Designing a nanobody against a bacterial GTPase

The target is a GTPase from Alphaproteobacteria, or possibly one domain of it. The site of interest is a patch of helices and neighbouring loops.

Target sequence: MTSFVHLIEGDSAEARRARIADLARSSRNPPLILTETGDVPCTPLDWLMGPGCTCCLPDSHPRQRLLRAASQPLAMRILIDAGPPAVADRIIAILRAMPVRLHISILGT

Starting nanobody: EVQLVESGGGLVQPGGSLRLSCAASGSIANMLLMAWYRQAPGKGRELVAGILSDGYTGYADSVKGRFTISRDNAKNTLYLQMNSLRPEDTAVYYCAFLKEGLHPSEDGLYWGQGTLVTVSS

The two are predicted to dock like this:
Amino acid sequence: MTSFVHLIEGDSAEARRARIADLARSSRNPPLILTETGDVPCTPLDWLMGPGCTCCLPDSHPRQRLLRAASQPLAMRILIDAGPPAVADRIIAILRAMPVRLHISILGT
Amino acid sequence: EVQLVESGGGLVQPGGSLRLSCAASGSIANMLLMAWYRQAPGKGRELVAGILSDGYTGYADSVKGRFTISRDNAKNTLYLQMNSLRPEDTAVYYCAFLKEGLHPSEDGLYWGQGTLVTVSS
Repeated sequence: MTSFVHLIEGDSAEARRARIADLARSSRNPPLILTETGDVPCTPLDWLMGPGCTCCLPDSHPRQRLLRAASQPLAMRILIDAGPPAVADRIIAILRAMPVRLHISILGT
Repeated sequence: EVQLVESGGGLVQPGGSLRLSCAASGSIANMLLMAWYRQAPGKGRELVAGILSDGYTGYADSVKGRFTISRDNAKNTLYLQMNSLRPEDTAVYYCAFLKEGLHPSEDGLYWGQGTLVTVSS
């Protein structure tokens, strides 16, 4: 039960959104999309603020959404809008500290 | 412990400008992330803009090109320059600072009390 996480990184928000849309279209199973305009609206910086941030209900925060998806019996495919490389690096550190098994890949734009 | 006080809110006409300030009681040089959030009536609090310790900035799509986040480490102050204001920018604006701990579970999160911005003709 290992979920597959793709972090889309790059300096342009428009380019990251386009890359995510392309990846989502190429999948027969709908992925969980963690972008400002995806399944759970969030920015790359919301990852850093922790689930106690009042911008998101606790169940809607990207960390909590990912943890719930990755705890399912079936493997999940997850796409993350990770922002520029400096933000993406911090998101990776957060993901590696989570109590779930993840296969993490980084995709540029 | 760091205390945060926002100021600079007020009533402004559409198309106008305001600059918000967030004064910290201690050094901001070591903060991992400093951010502005806002909460409109009947809505959840949302990220407006953030600045990372290395200087990278991020903005919500709704404010890109109109708002600018900046900081002054010597004054321990975070700023939000808001231009071309619209009625939908009406909200209470909060600053938030995140200090990195040894582990992510030990991060320190600090919030201000908020400052009201009203954009109305």

All structures and outcomes here are computed, not measured. Each trial mutates the template, meaning the best nanobody so far. Residues are numbered sequentially along each chain, not by an antibody scheme.

Trial 1 puts methionine in place of Leu98, in the binding loop CDR3, and is predicted to weaken binding. Neither this variant nor the starting nanobody docks reliably, so contacts cannot explain the result.

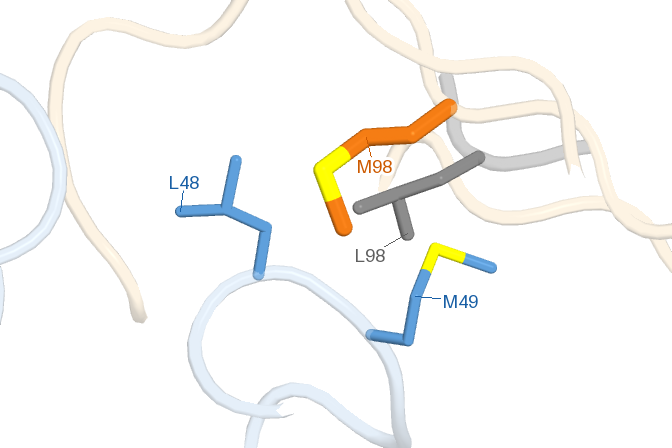
Methionine in place of Leu98 near target Leu48 and Met49, with the old side chain gray, the new one orange and target residues blue. Dashes in these pictures mark polar contacts in a single prediction; the text follows the consensus of the predictions, so the two can differ.

Trial 2, with proline in place of Gly58 in CDR2 and valine in place of Ala96 in CDR3, is predicted to weaken binding. Both mutations restrict the backbone, but the complex is too uncertain to reveal a cause.

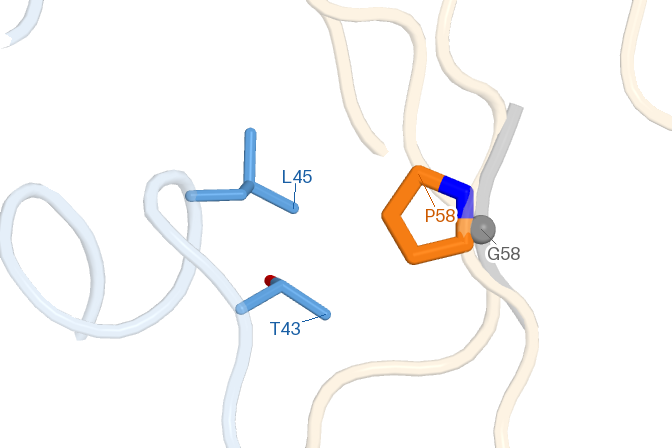
Proline in place of Gly58 near target Thr43 and Leu45, with the template laid onto the new pose.

In trial 3, glutamate in place of Leu32 in CDR1 and tryptophan in place of Leu98 are predicted to weaken binding. Adding charge and bulk leaves the nanobody still without a settled position.

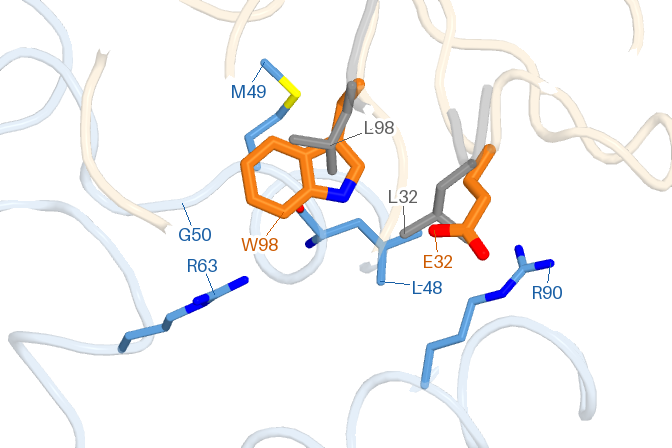
Glutamate in place of Leu32 and tryptophan in place of Leu98, with target Leu48, Met49 and Arg90.

Trial 4 puts phenylalanine in place of Ala96 and is predicted to weaken binding. The ring may be too large here, though there are no dependable contacts to confirm it.

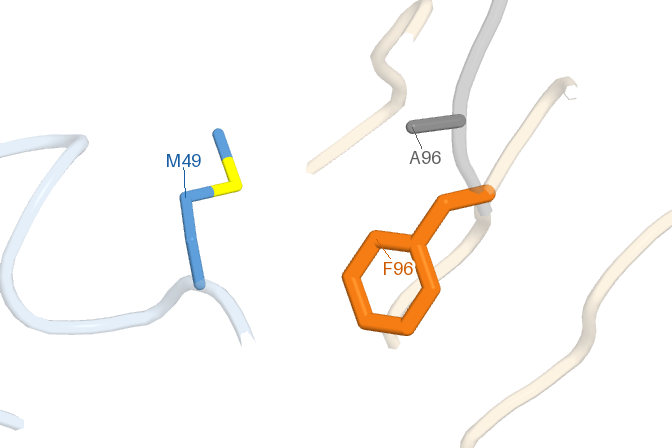
Phenylalanine in place of Ala96, with target Met49.

Trial 5 combines aspartate in place of Leu52 and histidine in place of Ser53, both in CDR2, with aspartate in place of Ala96. The set is predicted to weaken binding. Docking remains unresolved, and the starting design stays the template.

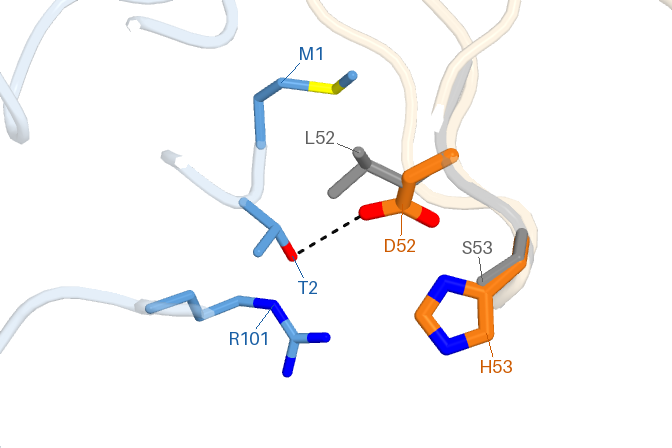
Aspartate in place of Leu52 and histidine in place of Ser53 near target Met1, Thr2 and Arg101, with the template laid onto the new pose.

Trial 6 brings lysine in place of Met34 in CDR1, tryptophan in place of Tyr56 in CDR2 and lysine in place of Glu100 in CDR3. Together they are predicted to strengthen binding greatly, and a well-defined complex appears. The nanobody's Trp56 lies against target Leu45 and Pro84, a nonpolar surface suited to a broad ring. Its Lys100 rests against target Arg90 despite their shared positive charge, while its Lys34 makes no consistent contact. The credit cannot be divided from this trial, and all three mutations enter the template.

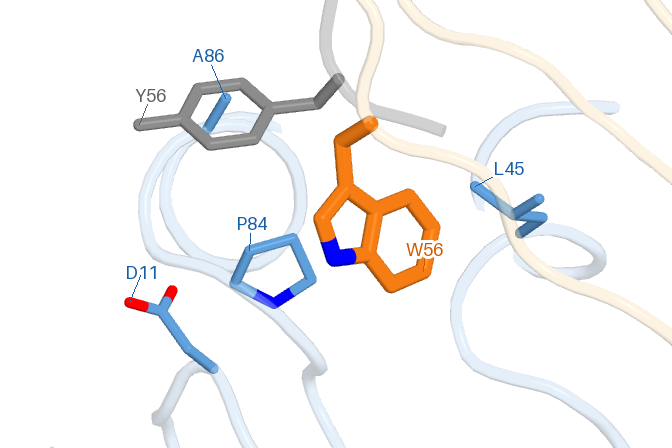
Tryptophan in place of Tyr56, with target Asp11, Leu45, Pro84 and Ala86.

Trial 7 puts arginine in place of Leu33 in CDR1, with alanine in place of Gly101 and phenylalanine in place of Leu109 in CDR3, and is predicted to weaken binding sharply. In the template, Leu33 nestles among target Leu45, Leu48 and Met49, Leu109 meets that same methionine, and the Gly101 backbone hydrogen-bonds to target Arg90. The variant no longer docks reliably. Burying a charge in a nonpolar patch is a plausible cause, but either other mutation could contribute.

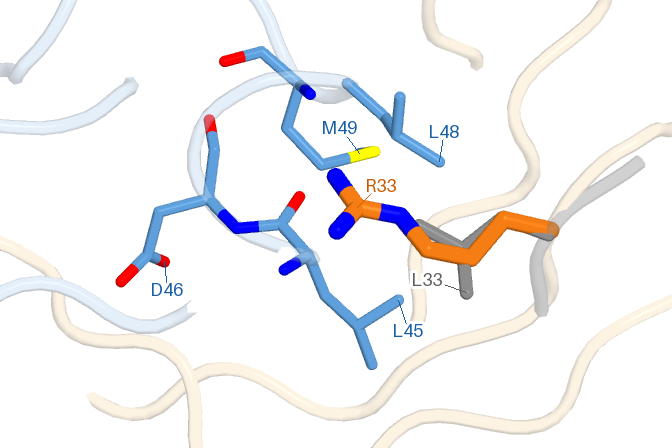
Arginine in place of Leu33 near target Leu45, Asp46, Leu48 and Met49, with the variant laid onto the template's pose.

In trial 8, asparagine in place of Lys100 is predicted to weaken binding greatly. It removes a positive charge beside target Arg90, yet the defined complex disappears. Lysine's long chain may supply packing that outweighs the repulsion.

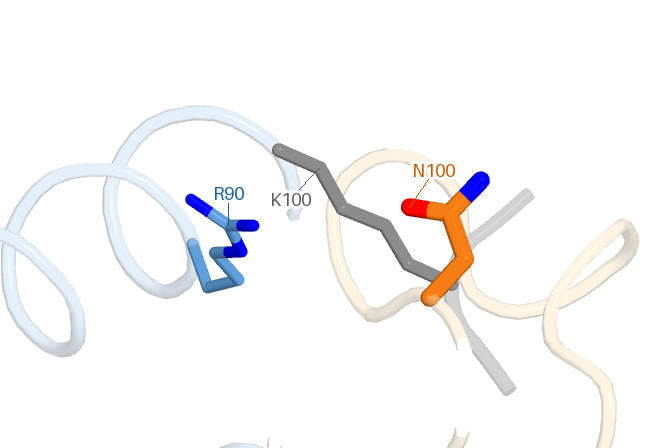
Asparagine in place of Lys100, with target Arg90.

Trial 9, with methionine in place of Gly58 and phenylalanine in place of Tyr59 in CDR2, is predicted to strengthen binding. Where glycine only grazes target Leu45, methionine lies across target Thr43, Pro44 and Leu45. Either ring at position 59 merely brushes target Glu36. Farther away, the nanobody's His103 gains a backbone hydrogen bond to target Arg90. Filling space at position 58 is the likelier explanation, though it is not tested alone. Both mutations join the template.

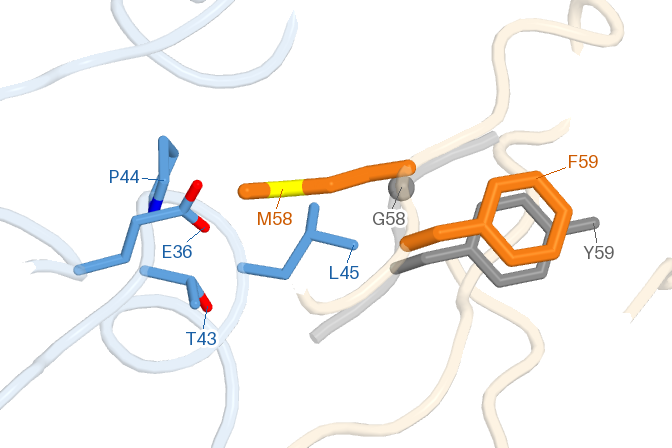
Methionine in place of Gly58 and phenylalanine in place of Tyr59, with target Glu36, Thr43, Pro44 and Leu45.

Trial 10 puts glutamine in place of Lys100 and aspartate in place of Pro104 in CDR3, and is predicted to weaken binding severely. The template's proline sits against target Arg90, Ala93 and Ile94, whereas neither new residue keeps hold of the target. Target Arg90 also loses its hydrogen bonds to the nanobody's Gly101 and His103 backbone and its salt bridge to the nanobody's Asp107. This suggests that the loop's contacts depend on one another.

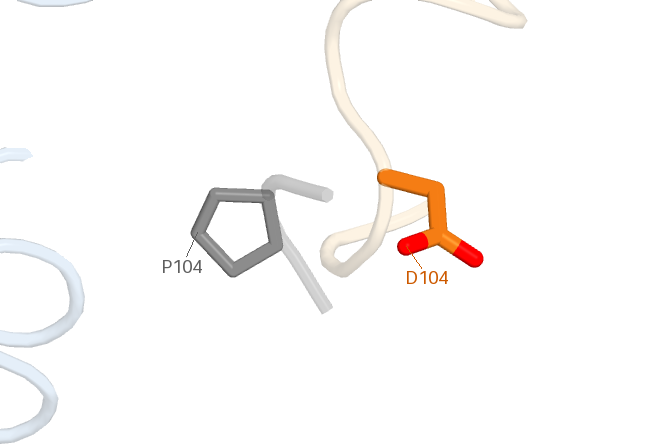
Aspartate in place of Pro104, with the template laid onto the new pose and no target residue near enough to draw.

In trial 11, tryptophan in place of Phe59 and glycine in place of Asp107 are predicted to weaken binding greatly. Glycine cannot form the salt bridge to target Arg90, and docking becomes uncertain. That loss may matter more than enlarging a ring that hardly reaches the target, but the effects are not separated.

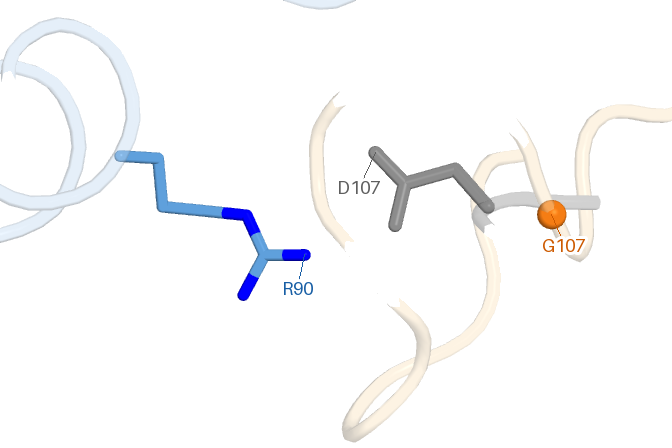
Glycine in place of Asp107, with target Arg90.

Trial 12, phenylalanine in place of Leu102 in CDR3, is predicted to weaken binding sharply. Both side chains only skim target Arg90, so local contacts do not explain it. Elsewhere, the nanobody's Leu33 loses target Leu48 and its His103 loses the hydrogen bond to target Arg90, hinting that the ring shifts how the loops sit.

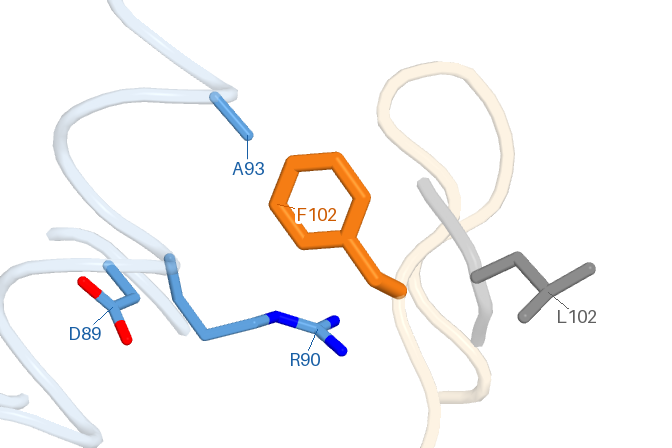
Phenylalanine in place of Leu102 near target Asp89, Arg90 and Ala93, with the template laid onto the new pose.

Trial 13 puts methionine in place of Leu98 and is predicted to strengthen binding. Leucine touches target Leu48, while the flexible, unbranched methionine reaches target Arg90 as well. The nanobody's Ala96 now meets target Met49, and the charge of its Lys100 no longer sits close to the arginine. The same mutation fares poorly in trial 1, so its benefit probably depends on the interface established since. Met98 enters the template.

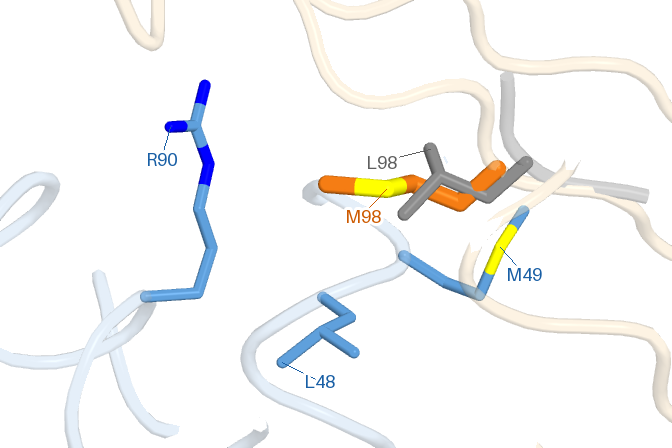
Methionine in place of Leu98, with target Leu48, Met49 and Arg90.

Trial 14 combines tyrosine in place of Trp56, leucine in place of Met58 and threonine in place of Asp107, and is predicted to weaken binding greatly. It alters both side chains covering target Leu45 from CDR2 and removes the charge paired with target Arg90. No reliable complex remains, and no one mutation can be singled out.

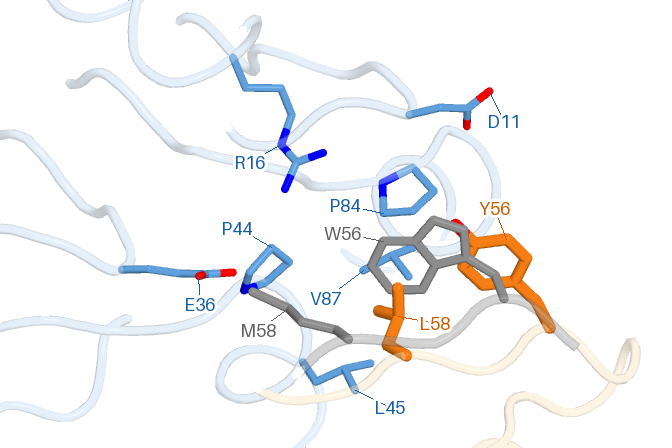
Tyrosine in place of Trp56 and leucine in place of Met58, with target Glu36, Pro44, Leu45 and Pro84.

In trial 15, tyrosine in place of Phe97 and histidine in place of Leu109, both in CDR3, are predicted to leave binding about the same. Either ring at position 97 scarcely reaches target Met49. Histidine keeps leucine's contact with that methionine, adds target Gly50 and hydrogen-bonds to the backbone of target Leu48. The nanobody's Gln39 also bonds to the backbone of target Cys55. However, its Met98 loses target Arg90 and the repulsion at its Lys100 returns, perhaps cancelling the gains. Neither mutation is kept.

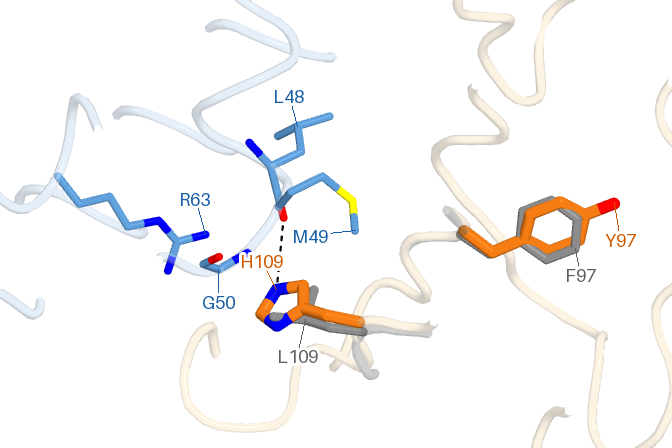
Tyrosine in place of Phe97 and histidine in place of Leu109, with target Leu48, Met49 and Gly50.

Trial 16, with glutamate in place of Gly101 and tryptophan in place of Pro104, is predicted to weaken binding severely. The original residues both engage target Arg90, and the variant finds no settled position. Glycine and proline may shape the loop in a way these larger residues cannot.

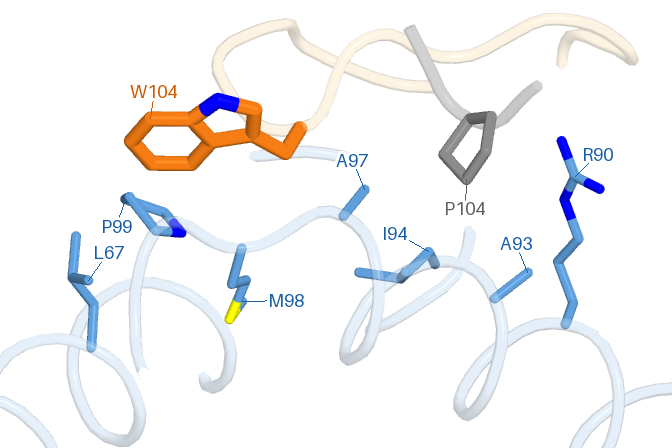
Tryptophan in place of Pro104 near target Arg90, Ala93, Ile94 and Ala97, with the variant laid onto the template's pose.

Trial 17 puts tyrosine in place of Leu32 and leaves predicted binding essentially unchanged. Either side chain rests on target Leu48, although with tyrosine the nanobody's Leu52 loses target Val87 and its Met98 loses target Arg90. The template keeps leucine.

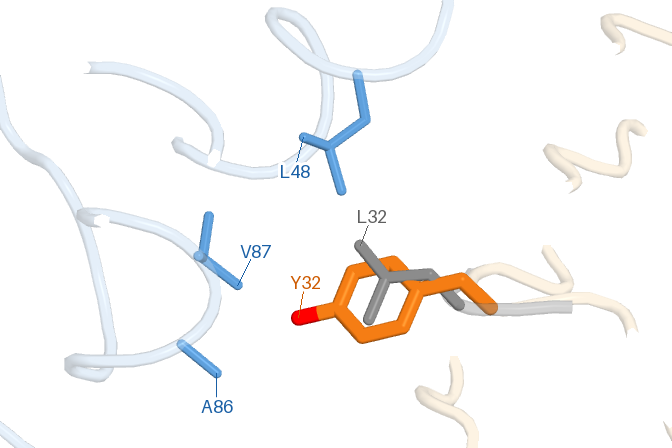
Tyrosine in place of Leu32, with target Leu48, Ala86 and Val87.

In trial 18, tyrosine in place of Trp56 is predicted to weaken binding greatly. Undoing this one mutation from trial 6 is enough to make docking unreliable. The smaller, more polar ring probably cannot cover target Leu45 and Pro84 as tryptophan does.

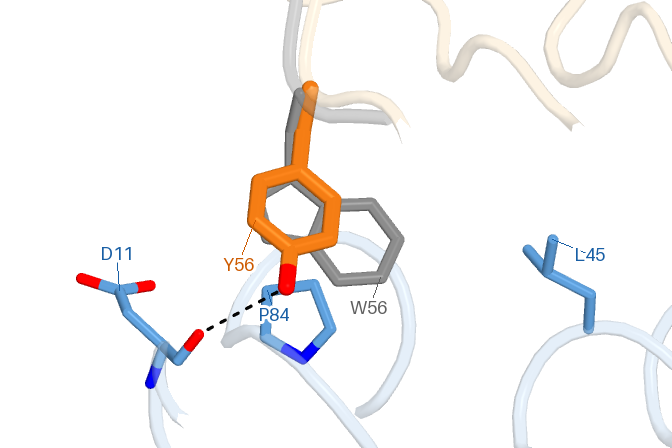
Tyrosine in place of Trp56, with target Asp11, Leu45 and Pro84.

Trial 19 pairs asparagine in place of Lys100 with glycine in place of Asp107 and is predicted to weaken binding sharply. Target Arg90 loses both a packing partner and a salt bridge, and no clear complex forms. Since asparagine alone is similarly damaging in trial 8, glycine's share is unknown.

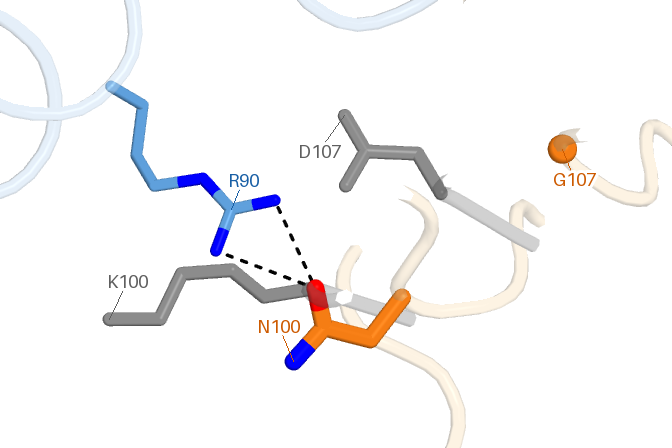
Asparagine in place of Lys100 and glycine in place of Asp107, with target Arg90.

The best design is the template from trial 13: EVQLVESGGGLVQPGGSLRLSCAASGSIANMLLKAWYRQAPGKGRELVAGILSDGWTMFADSVKGRFTISRDNAKNTLYLQMNSLRPEDTAVYYCAFMKKGLHPSEDGLYWGQGTLVTVSS

It carries Lys34, Trp56, Met58, Phe59, Met98 and Lys100, docks in a well-defined way and is predicted to bind far more strongly than the starting nanobody.

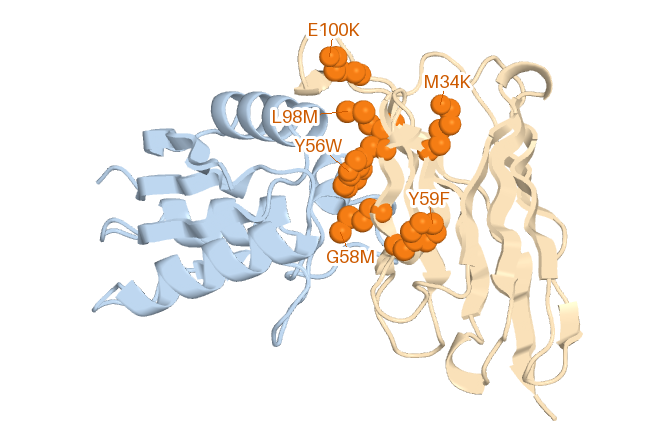
The final complex, with the target pale blue, the nanobody pale orange and the mutated side chains as orange spheres.

The predictions favor a binder that covers target Leu45, Leu48 and Met49 with nonpolar side chains. Tryptophan at binder position 56 and methionine at 98 have direct support, with methionine at 58 and leucine at 33 adding to the cover. The binder's framework contributes through Tyr37, Leu47 and Trp111, which no trial tests. Its positions 32 and 109 appear to tolerate tyrosine and histidine, respectively.

Around target Arg90, the predictions favor a CDR3 that keeps the long Lys100, the backbone hydrogen bonds of Gly101 and His103, the compact Pro104 and the negative Asp107, though of these only Lys100 is tested alone. They argue against tyrosine at binder position 56, a short amide at 100 and phenylalanine at 102, and less certainly against a charge at 33 or the loss of one at 107.